# Fitting a nanobody loop to a DUF1579 protein

The target, a bacterial DUF1579 domain-containing protein, offers a site of strands edged by loops, where aliphatic and aromatic side chains lie among polar and acidic ones. A binder has to cover the greasy surface without leaving those polar groups short of hydrogen-bond partners. The binder here is a 125-residue nanobody that reaches the site mainly through CDR3.

Target sequence: MTHTFLLEEGTWSARGFLVDNDGVRNPVEGQVTTTHAEDQWMHEGYMRVLAFPPVELSSIYEIVPFHEGSDITQWKSVNPVLGELSGTFTLVDDSILSVYHSPDGTYVGTEYLRKVSPDVYQNRGVLTSSANRVSSWCVELIRTKSGS

Starting nanobody: QVQLQESGGGTVQPGGSLKLSCSAAPESISRIYIMGWFRQAPGQEREFVAGIRWSGGSTYYADSVKGRFTISRDNAMNAVYLQMNSVKAEDTAVYYCAAFTPVVSLTGNVLIPYWGQGTQVTVSS

Predicted complex (target, then binder):
Amino acid sequence: MTHTFLLEEGTWSARGFLVDNDGVRNPVEGQVTTTHAEDQWMHEGYMRVLAFPPVELSSIYEIVPFHEGSDITQWKSVNPVLGELSGTFTLVDDSILSVYHSPDGTYVGTEYLRKVSPDVYQNRGVLTSSANRVSSWCVELIRTKSGS
Amino acid sequence: QVQLQESGGGTVQPGGSLKLSCSAAPESISRIYIMGWFRQAPGQEREFVAGIRWSGGSTYYADSVKGRFTISRDNAMNAVYLQMNSVKAEDTAVYYCAAFTPVVSLTGNVLIPYWGQGTQVTVSS
Repeated sequence: MTHTFLLEEGTWSARGFLVDNDGVRNPVEGQVTTTHAEDQWMHEGYMRVLAFPPVELSSIYEIVPFHEGSDITQWKSVNPVLGELSGTFTLVDDSILSVYHSPDGTYVGTEYLRKVSPDVYQNRGVLTSSANRVSSWCVELIRTKSGS
Repeated sequence: QVQLQESGGGTVQPGGSLKLSCSAAPESISRIYIMGWFRQAPGQEREFVAGIRWSGGSTYYADSVKGRFTISRDNAMNAVYLQMNSVKAEDTAVYYCAAFTPVVSLTGNVLIPYWGQGTQVTVSS
């Protein structure tokens, strides 16, 4: 399965909801951009929780480019709350799977991005701490711009 | 749901001190990952003041309050405190206790916020 999210440069809008440990849904919107340099892919943007007042956080992911013929790669992202996160992206047919952890392994997360079309992905994931759910999310990504 | 209650606001003279408290309901404690204080002056955006990680106790401060304010927690009282020293007129605001639940996603990293009701701090001569 050919992928567009992450594997092509582009900008995507995000909309959906985040779920806290009590199952409460929190509406969210955001925007992310993927750019490709020869030795490093960057994935960066912001997400805004539509609380009152809104809360927004920026993020930057540094991704090792997929080697030709490879279906797995590594990424890092500095999180102000959880520290330097390390993870992998694995391509599995119509989906991009991610597993990641905090530096001491206390926080572990997993998520998938399922290709619906070249311009639409569905994102589902969960973050855990010591085997207990911290949060989960349900987000739709819609491509708004090809390339940077 | 995380439920937060602030107390300790009031009027203080410039150069004085004041201590704010925020308590969380006992059943909320296991769901708290970060707590902090924000403030909002009339006509301005709510701004970060200080934060503390629940695990490990790391603290963070806005530049405007470094060296003057101290955030701390008390596990026995299920509370977080903001010690305000050497207060200035610019510190006049409604102070909000906040707690946050992290989300880490390719769609973006974000914090799910839970806000207290706010407590007024007024710095006046």

Every binding outcome comes from a predicted interface, and the structures too are computed, not measured. Numbering runs sequentially along each chain and follows no antibody scheme. Mutations are always in the binder, and each mutant is compared with the working design, the best one so far.

## CDR3 against the strands

Carrying G108W, the binder is predicted to attach much less firmly. Its Gly108 only grazes the target's Val32, Met47 and Ser59, and with tryptophan no reliable pose emerges. Sparse contact need not mean spare room: the indole may not fit, or the loop may need glycine's flexibility.

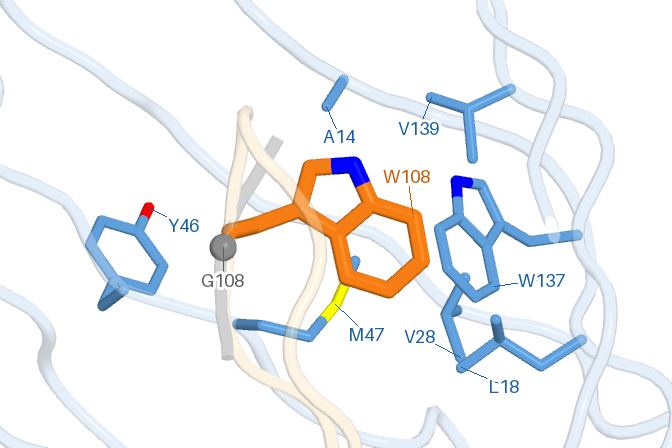
G108W near the target's Met47, Trp137 and Val139, with the old side chain gray, the new one orange and target residues blue. Dashes in these pictures mark polar contacts in a single prediction; the text counts only contacts that most of the models share.

Once P102T, L106D and L111H are introduced, the modelled interaction weakens sharply and the pose becomes uncertain. The binder's Pro102 rests on target Leu82, Leu127 and Val134, and its Leu111 on Leu57 and Val81. Its Leu106 sits among the target's Phe5, Leu6, Tyr61, Phe89 and Leu113, beside Glu111. Burying aspartate next to that acid is plausibly costly, but all three mutations make nonpolar contacts polar, and any could be responsible.

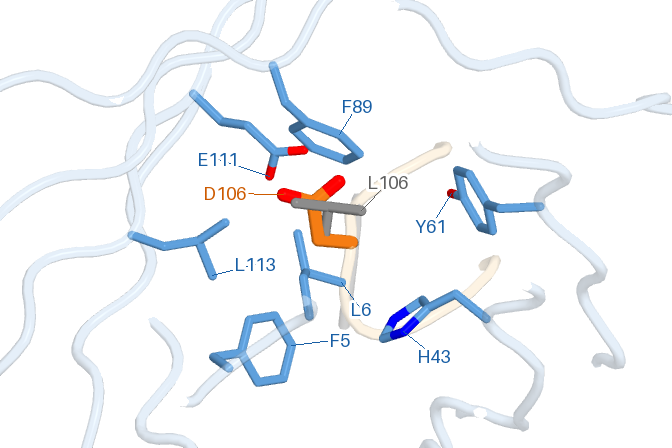
L106D among the target's Phe5, Leu6, Tyr61, Phe89, Glu111 and Leu113.

For the T101V, V104Y and N109L mutant, predicted binding strength shrinks greatly, with no dependable pose. In the working design, binder Thr101 touches target Val134, binder Val104 lies against Leu85 and Tyr100, and binder Asn109 hydrogen-bonds to Tyr61. Leucine cannot make that bond and tyrosine may crowd its neighbours, though the effects cannot be separated.

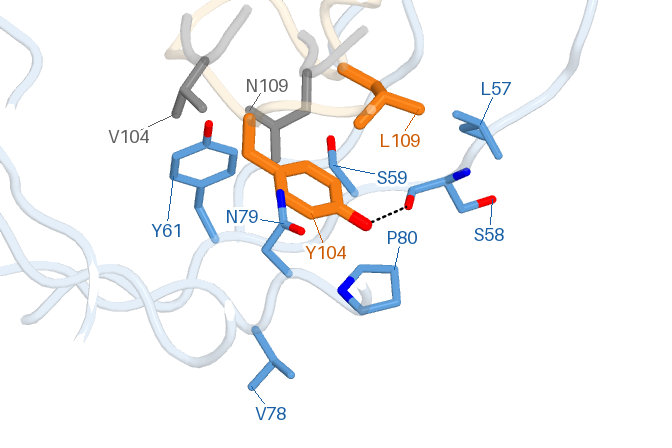
V104Y and N109L with the target's Leu57, Ser59, Tyr61 and Asn79.

## CDR2 and the loop around target Val81

With R53Y, the binder is expected to hold less firmly. Its Arg53, in CDR2, skims the target's Val81 and Leu82, whereas tyrosine settles against Pro80. A ring on proline is ordinarily a reasonable pairing, so the contacts do not explain the loss.

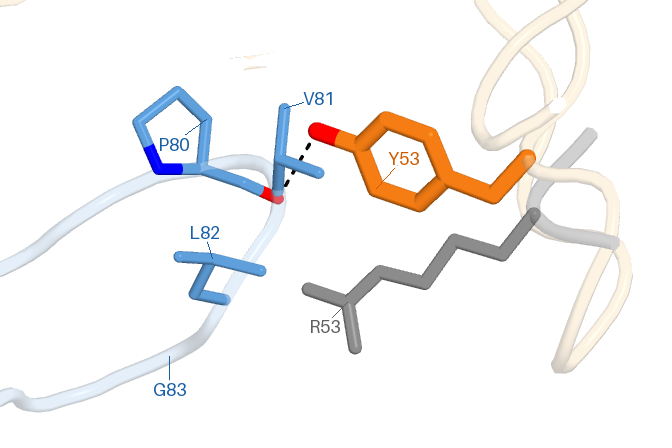
R53Y beside the target's Pro80, Val81 and Leu82.

## Polar and nonpolar contacts of CDR3 and its flanks

Once N109D is introduced, the predicted interaction strengthens, and this mutant becomes the working design. Aspartate keeps asparagine's contact with target Ser59 and its hydrogen bond to Tyr61, and adds packing against Leu57 and Tyr61. Elsewhere, binder Phe100 gains target Val55, and binder Leu106 trades packing on Glu111 for His43. The benefit may come from a slightly better seating of the whole loop.

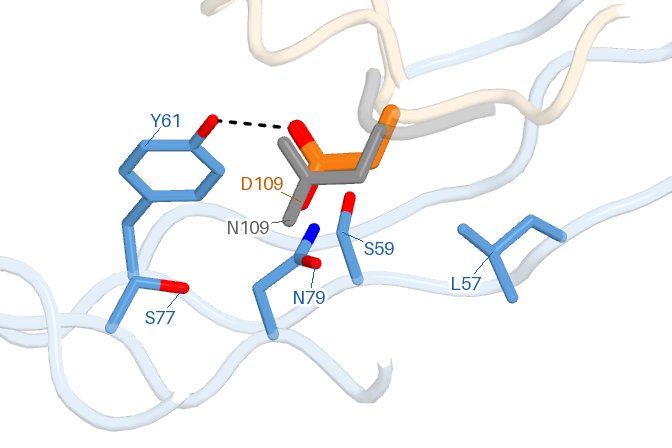
N109D with the target's Leu57, Ser59 and Tyr61.

For the L106H, L111I and Y114N mutant, computed binding strength falls. The binder's His106 forms hydrogen bonds to target Trp75 and Glu111 but gives up leucine's contacts with Phe5, Leu6 and Leu113. Its Ile111 exchanges target Val81 for Val55, and its Asn114 loses tyrosine's hydrogen bond to Asp20. The pose also shifts, and the salt bridge from binder Arg31 to target Asp22 breaks. The new polar bonds apparently do not repay these combined losses.

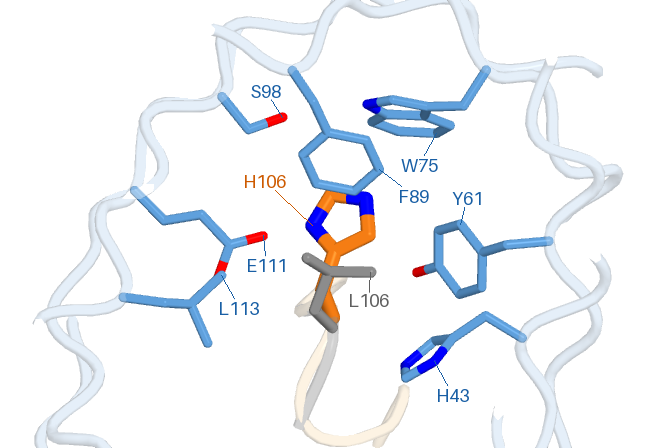
L106H among the target's His43, Tyr61, Trp75, Phe89 and Glu111.

Carrying R31S, P102L and T107F, the binder is predicted to attach far less firmly and finds no convincing pose. Serine cannot keep the salt bridge to target Asp22, and leucine replaces the rigid proline lying on Val81, Leu127 and Val134. Phenylalanine needs much more room than binder Thr107 occupies against target Asn123, Val139 and Leu141. This mutant alone cannot say which matters most.

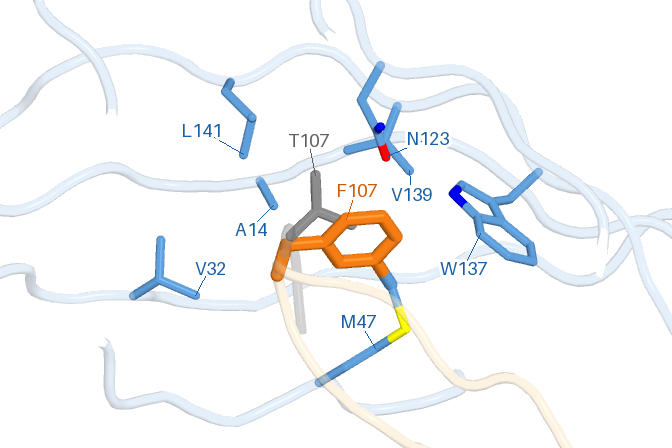
T107F facing the target's Asn123, Val139 and Leu141.

Once R31S, S55G and I112L are introduced, the modelled interaction weakens. Binder Ser31 loses the bridge to target Asp22 and finds no lasting replacement. Position 55 in CDR2 has no stable target contact before or after, and binder Leu112 touches target Leu18 and Asp20 just as isoleucine does. The hydrogen bond from binder Ser105 to target Asn123 also disappears. The lost polar contacts are possible causes, but no mutation is tested separately.

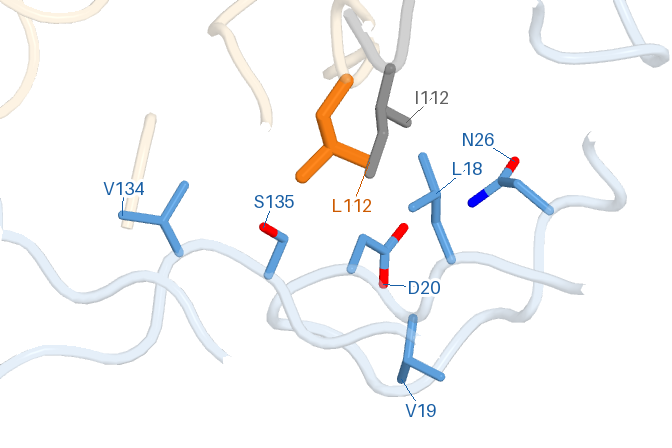
I112L beside the target's Leu18, Asp20 and Asn26.

For the V104T mutant, predicted binding strength shrinks. Threonine retains valine's packing on target Leu85 and Tyr100 and its backbone hydrogen bond to Tyr100, while adding a second bond to that residue and a contact with Leu82. However, binder Phe100 leaves target Val55, and binder Asp109 stops packing on Tyr61. A hydroxyl between leucines may cost more to desolvate than its bond returns.

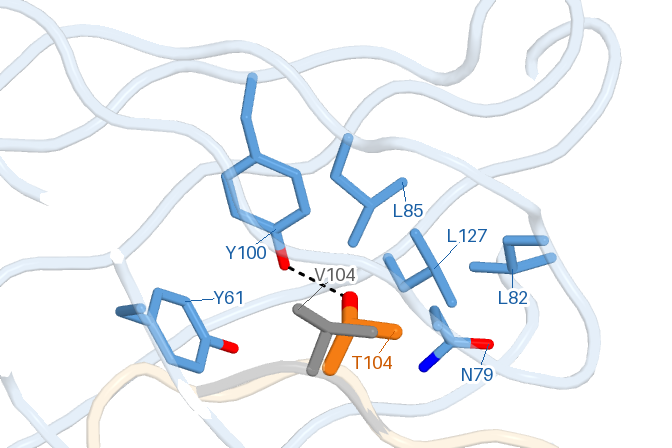
V104T with the target's Leu82, Leu85 and Tyr100.

With P102L alone, the binder is expected to attach much less firmly, and no trustworthy pose remains. Binder Pro102 lies on target Val81, Leu127 and Val134, with a backbone hydrogen bond to Ser135. Since leucine is also nonpolar, proline's compact shape or its restraint of the backbone is probably what counts. This mutation could by itself account for the earlier result with R31S and T107F.

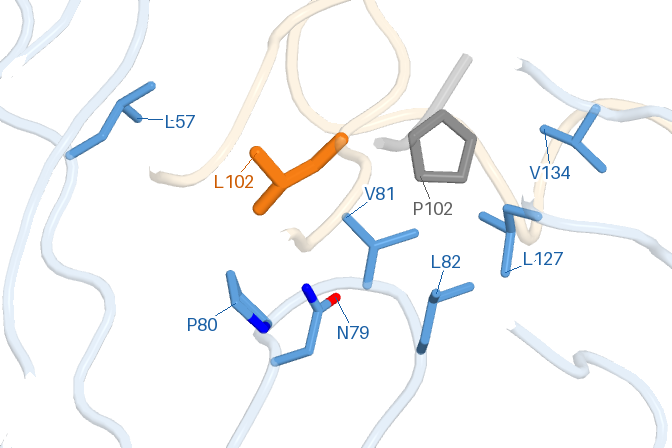
P102L near the target's Val81, Leu82, Leu127 and Val134.

Once D109Q is introduced, the predicted interaction persists about unaltered, and the working design keeps aspartate. Glutamine preserves the hydrogen bond to target Tyr61 and adds others to Ser77 and Asn79, but loses Leu57, while binder Pro102 loses target Val81. These changes may offset each other. A neutral amide doing as well suggests that negative charge is not essential here.

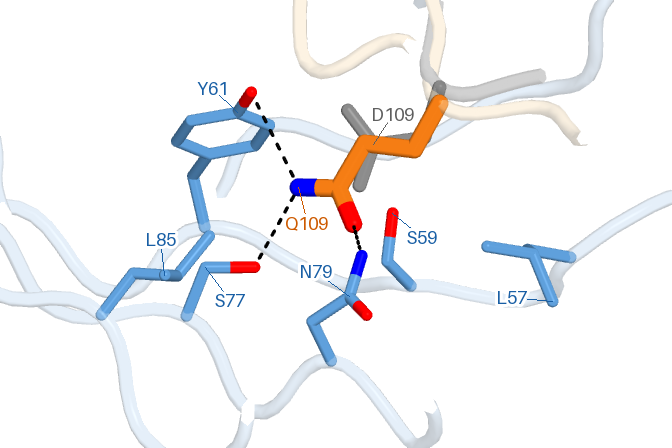
D109Q with the target's Ser59, Tyr61, Ser77 and Asn79.

## CDR1 and the neighbouring CDR3 surface

For the Y33D mutant, computed binding strength declines. Aspartate at this CDR1 position still touches the target's Tyr107 and Val134, but offers them a small charged group in place of a broad ring, probably a poorer match. The binder's Arg53 gains target Tyr107, but both it and Pro102 lose Val81, and binder Phe100 loses Val55.

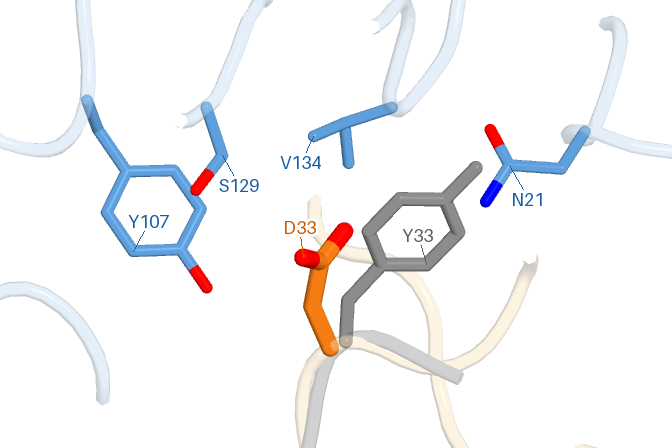
Y33D near the target's Tyr107 and Val134, with the old binder laid onto the new pose.

Carrying R31S, V104A and I112L, the binder is predicted to attach more firmly, and all three mutations enter the working design. Binder Ala104 gives up target Leu85 but keeps the packing and backbone hydrogen bond to Tyr100. Binder Ser31 has no salt bridge, and Leu112 keeps target Asp20 while losing Leu18. Meanwhile binder Tyr33 moves from target Tyr107 and Val134 to Leu57 and Pro80.

R31S and I112L also appear in the weaker mutant containing S55G. The comparison hints that alanine lets the loop settle differently, but V104A is never tested alone, and the absence of S55G could matter too.

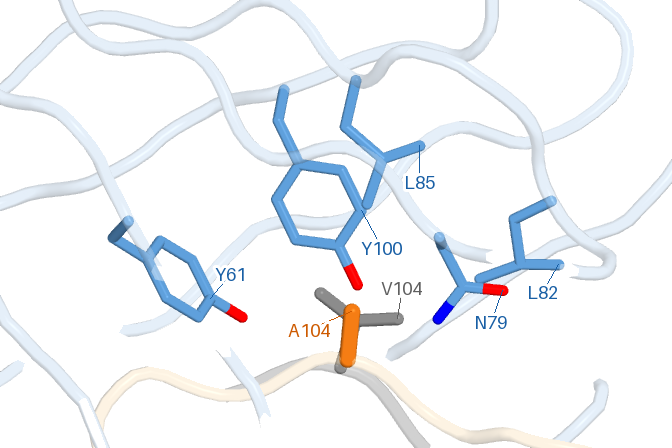
V104A with the target's Leu82, Leu85 and Tyr100.

Once Y33H is introduced, the modelled interaction weakens greatly. Binder Tyr33 now covers target Leu57, Pro80 and Val81, and histidine keeps only Val81, turning to hydrogen-bond with Tyr107. In CDR3, Leu106 gains target Phe5 and His43, but Val103 loses Leu127 and Thr107 loses Met47. As with aspartate, a smaller, more polar side chain seems a poor substitute for tyrosine's ring.

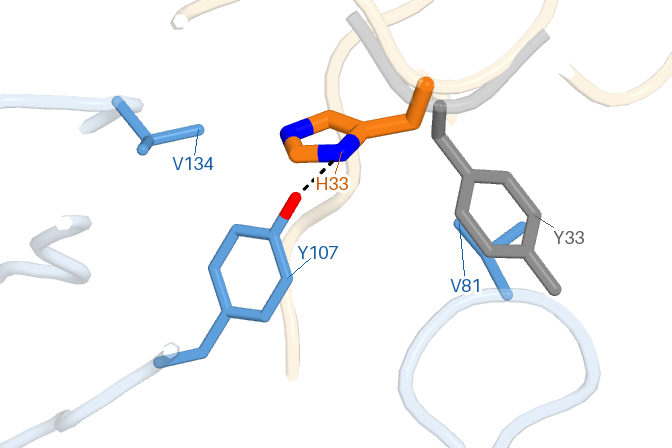
Y33H near the target's Val81 and Tyr107, with the old binder laid onto the new pose.

For the S30R, F100W and L106M mutant, predicted binding strength drops steeply. Binder position 30 makes only glancing contacts as either residue. Binder Phe100 rests on target Phe52, whereas tryptophan finds no stable partner. Binder Met106 keeps the backbone hydrogen bonds and most of leucine's neighbours, adding target Phe5 and His43. The lost aromatic pairing is one candidate cause, though methionine's flexibility or the new charge may contribute.

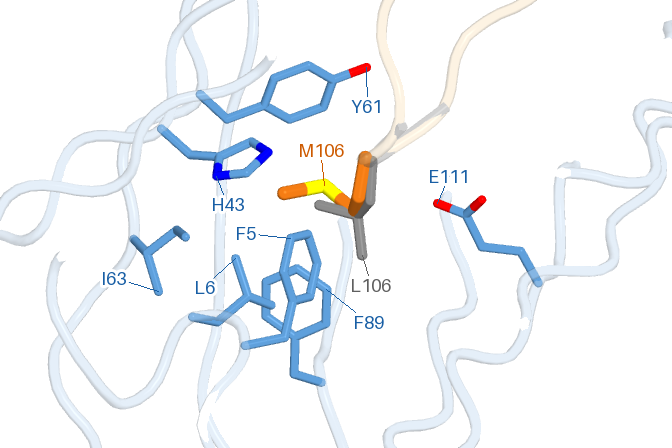
L106M among the target's Phe5, Leu6, His43, Tyr61 and Phe89.

With Y33F, V103S and T107Q, the binder is expected to hold far less firmly, and its pose is unresolved. Y33F removes only a hydroxyl. V103S removes nonpolar surface from against target Leu18, Leu127 and Trp137, while T107Q brings a longer polar chain to Met47, Asn123, Val139 and Leu141. The CDR3 mutations look more disruptive, but that is an inference from chemistry.

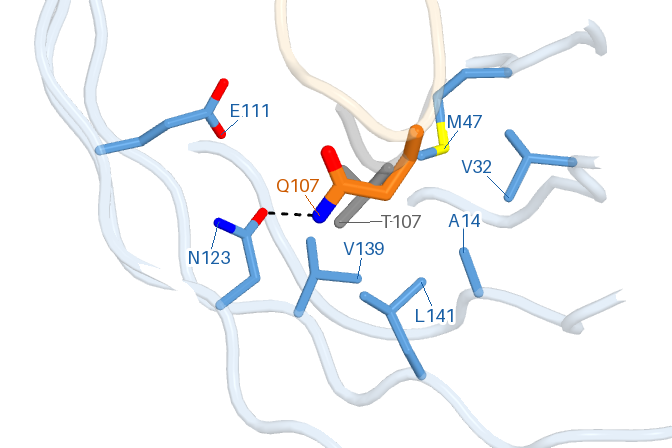
T107Q facing the target's Met47, Asn123, Val139 and Leu141.

Once V110L is introduced, the predicted interaction weakens sharply. Leucine keeps valine's contacts with target Leu18, Met47 and Arg48 and adds Val49. Yet binder Asp109 loses its backbone-to-backbone hydrogen bond with target Met47, and binder Thr107 loses its packing there. The extra carbon may lift the loop off that strand.

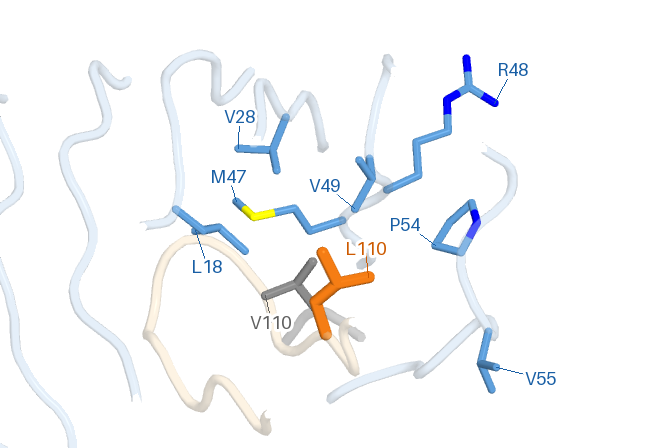
V110L with the target's Leu18, Met47, Arg48 and Val49.

## The assembled interface

The best design carries R31S, V104A, N109D and I112L. It is predicted to bind far better than the starting nanobody, with moderate confidence in the modelled interface.

Final nanobody: QVQLQESGGGTVQPGGSLKLSCSAAPESISSIYIMGWFRQAPGQEREFVAGIRWSGGSTYYADSVKGRFTISRDNAMNAVYLQMNSVKAEDTAVYYCAAFTPVASLTGDVLLPYWGQGTQVTVSS

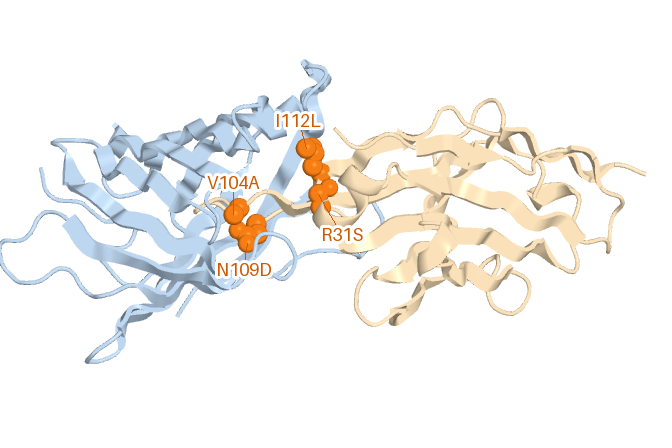
The final complex, with the target pale blue, the binder pale orange and side chains that differ from the start as orange spheres.

The predictions favor a CDR3 that lies close to the strands, held partly by backbone hydrogen bonds: binder Ala104 to target Tyr100, Ser105 to Tyr61, Leu106 to His43 and Glu111, and Asp109 to Met47. In the binder, they favor proline at 102, glycine at 108, valine at 110, and aspartate or glutamine at 109 facing target Tyr61. Outside CDR3, they favor tyrosine at 33, over the target's Leu57, Pro80 and Val81.

Other preferences rest on combined mutations and are less certain. These are binder Phe100 on target Phe52, a nonpolar Val103 on Trp137, a small nonpolar Ala104, a compact Thr107, and Leu106 in the pocket lined by target Leu6, Phe89 and Leu113. The salt bridge to target Asp22 appears dispensable.

The modelled outcomes argue against added bulk at binder positions 102, 108 and 110, and against making positions 33 and 104 more polar. An extra hydrogen bond or contact is a poor guide by itself, because several mutants gain one and still lose predicted affinity.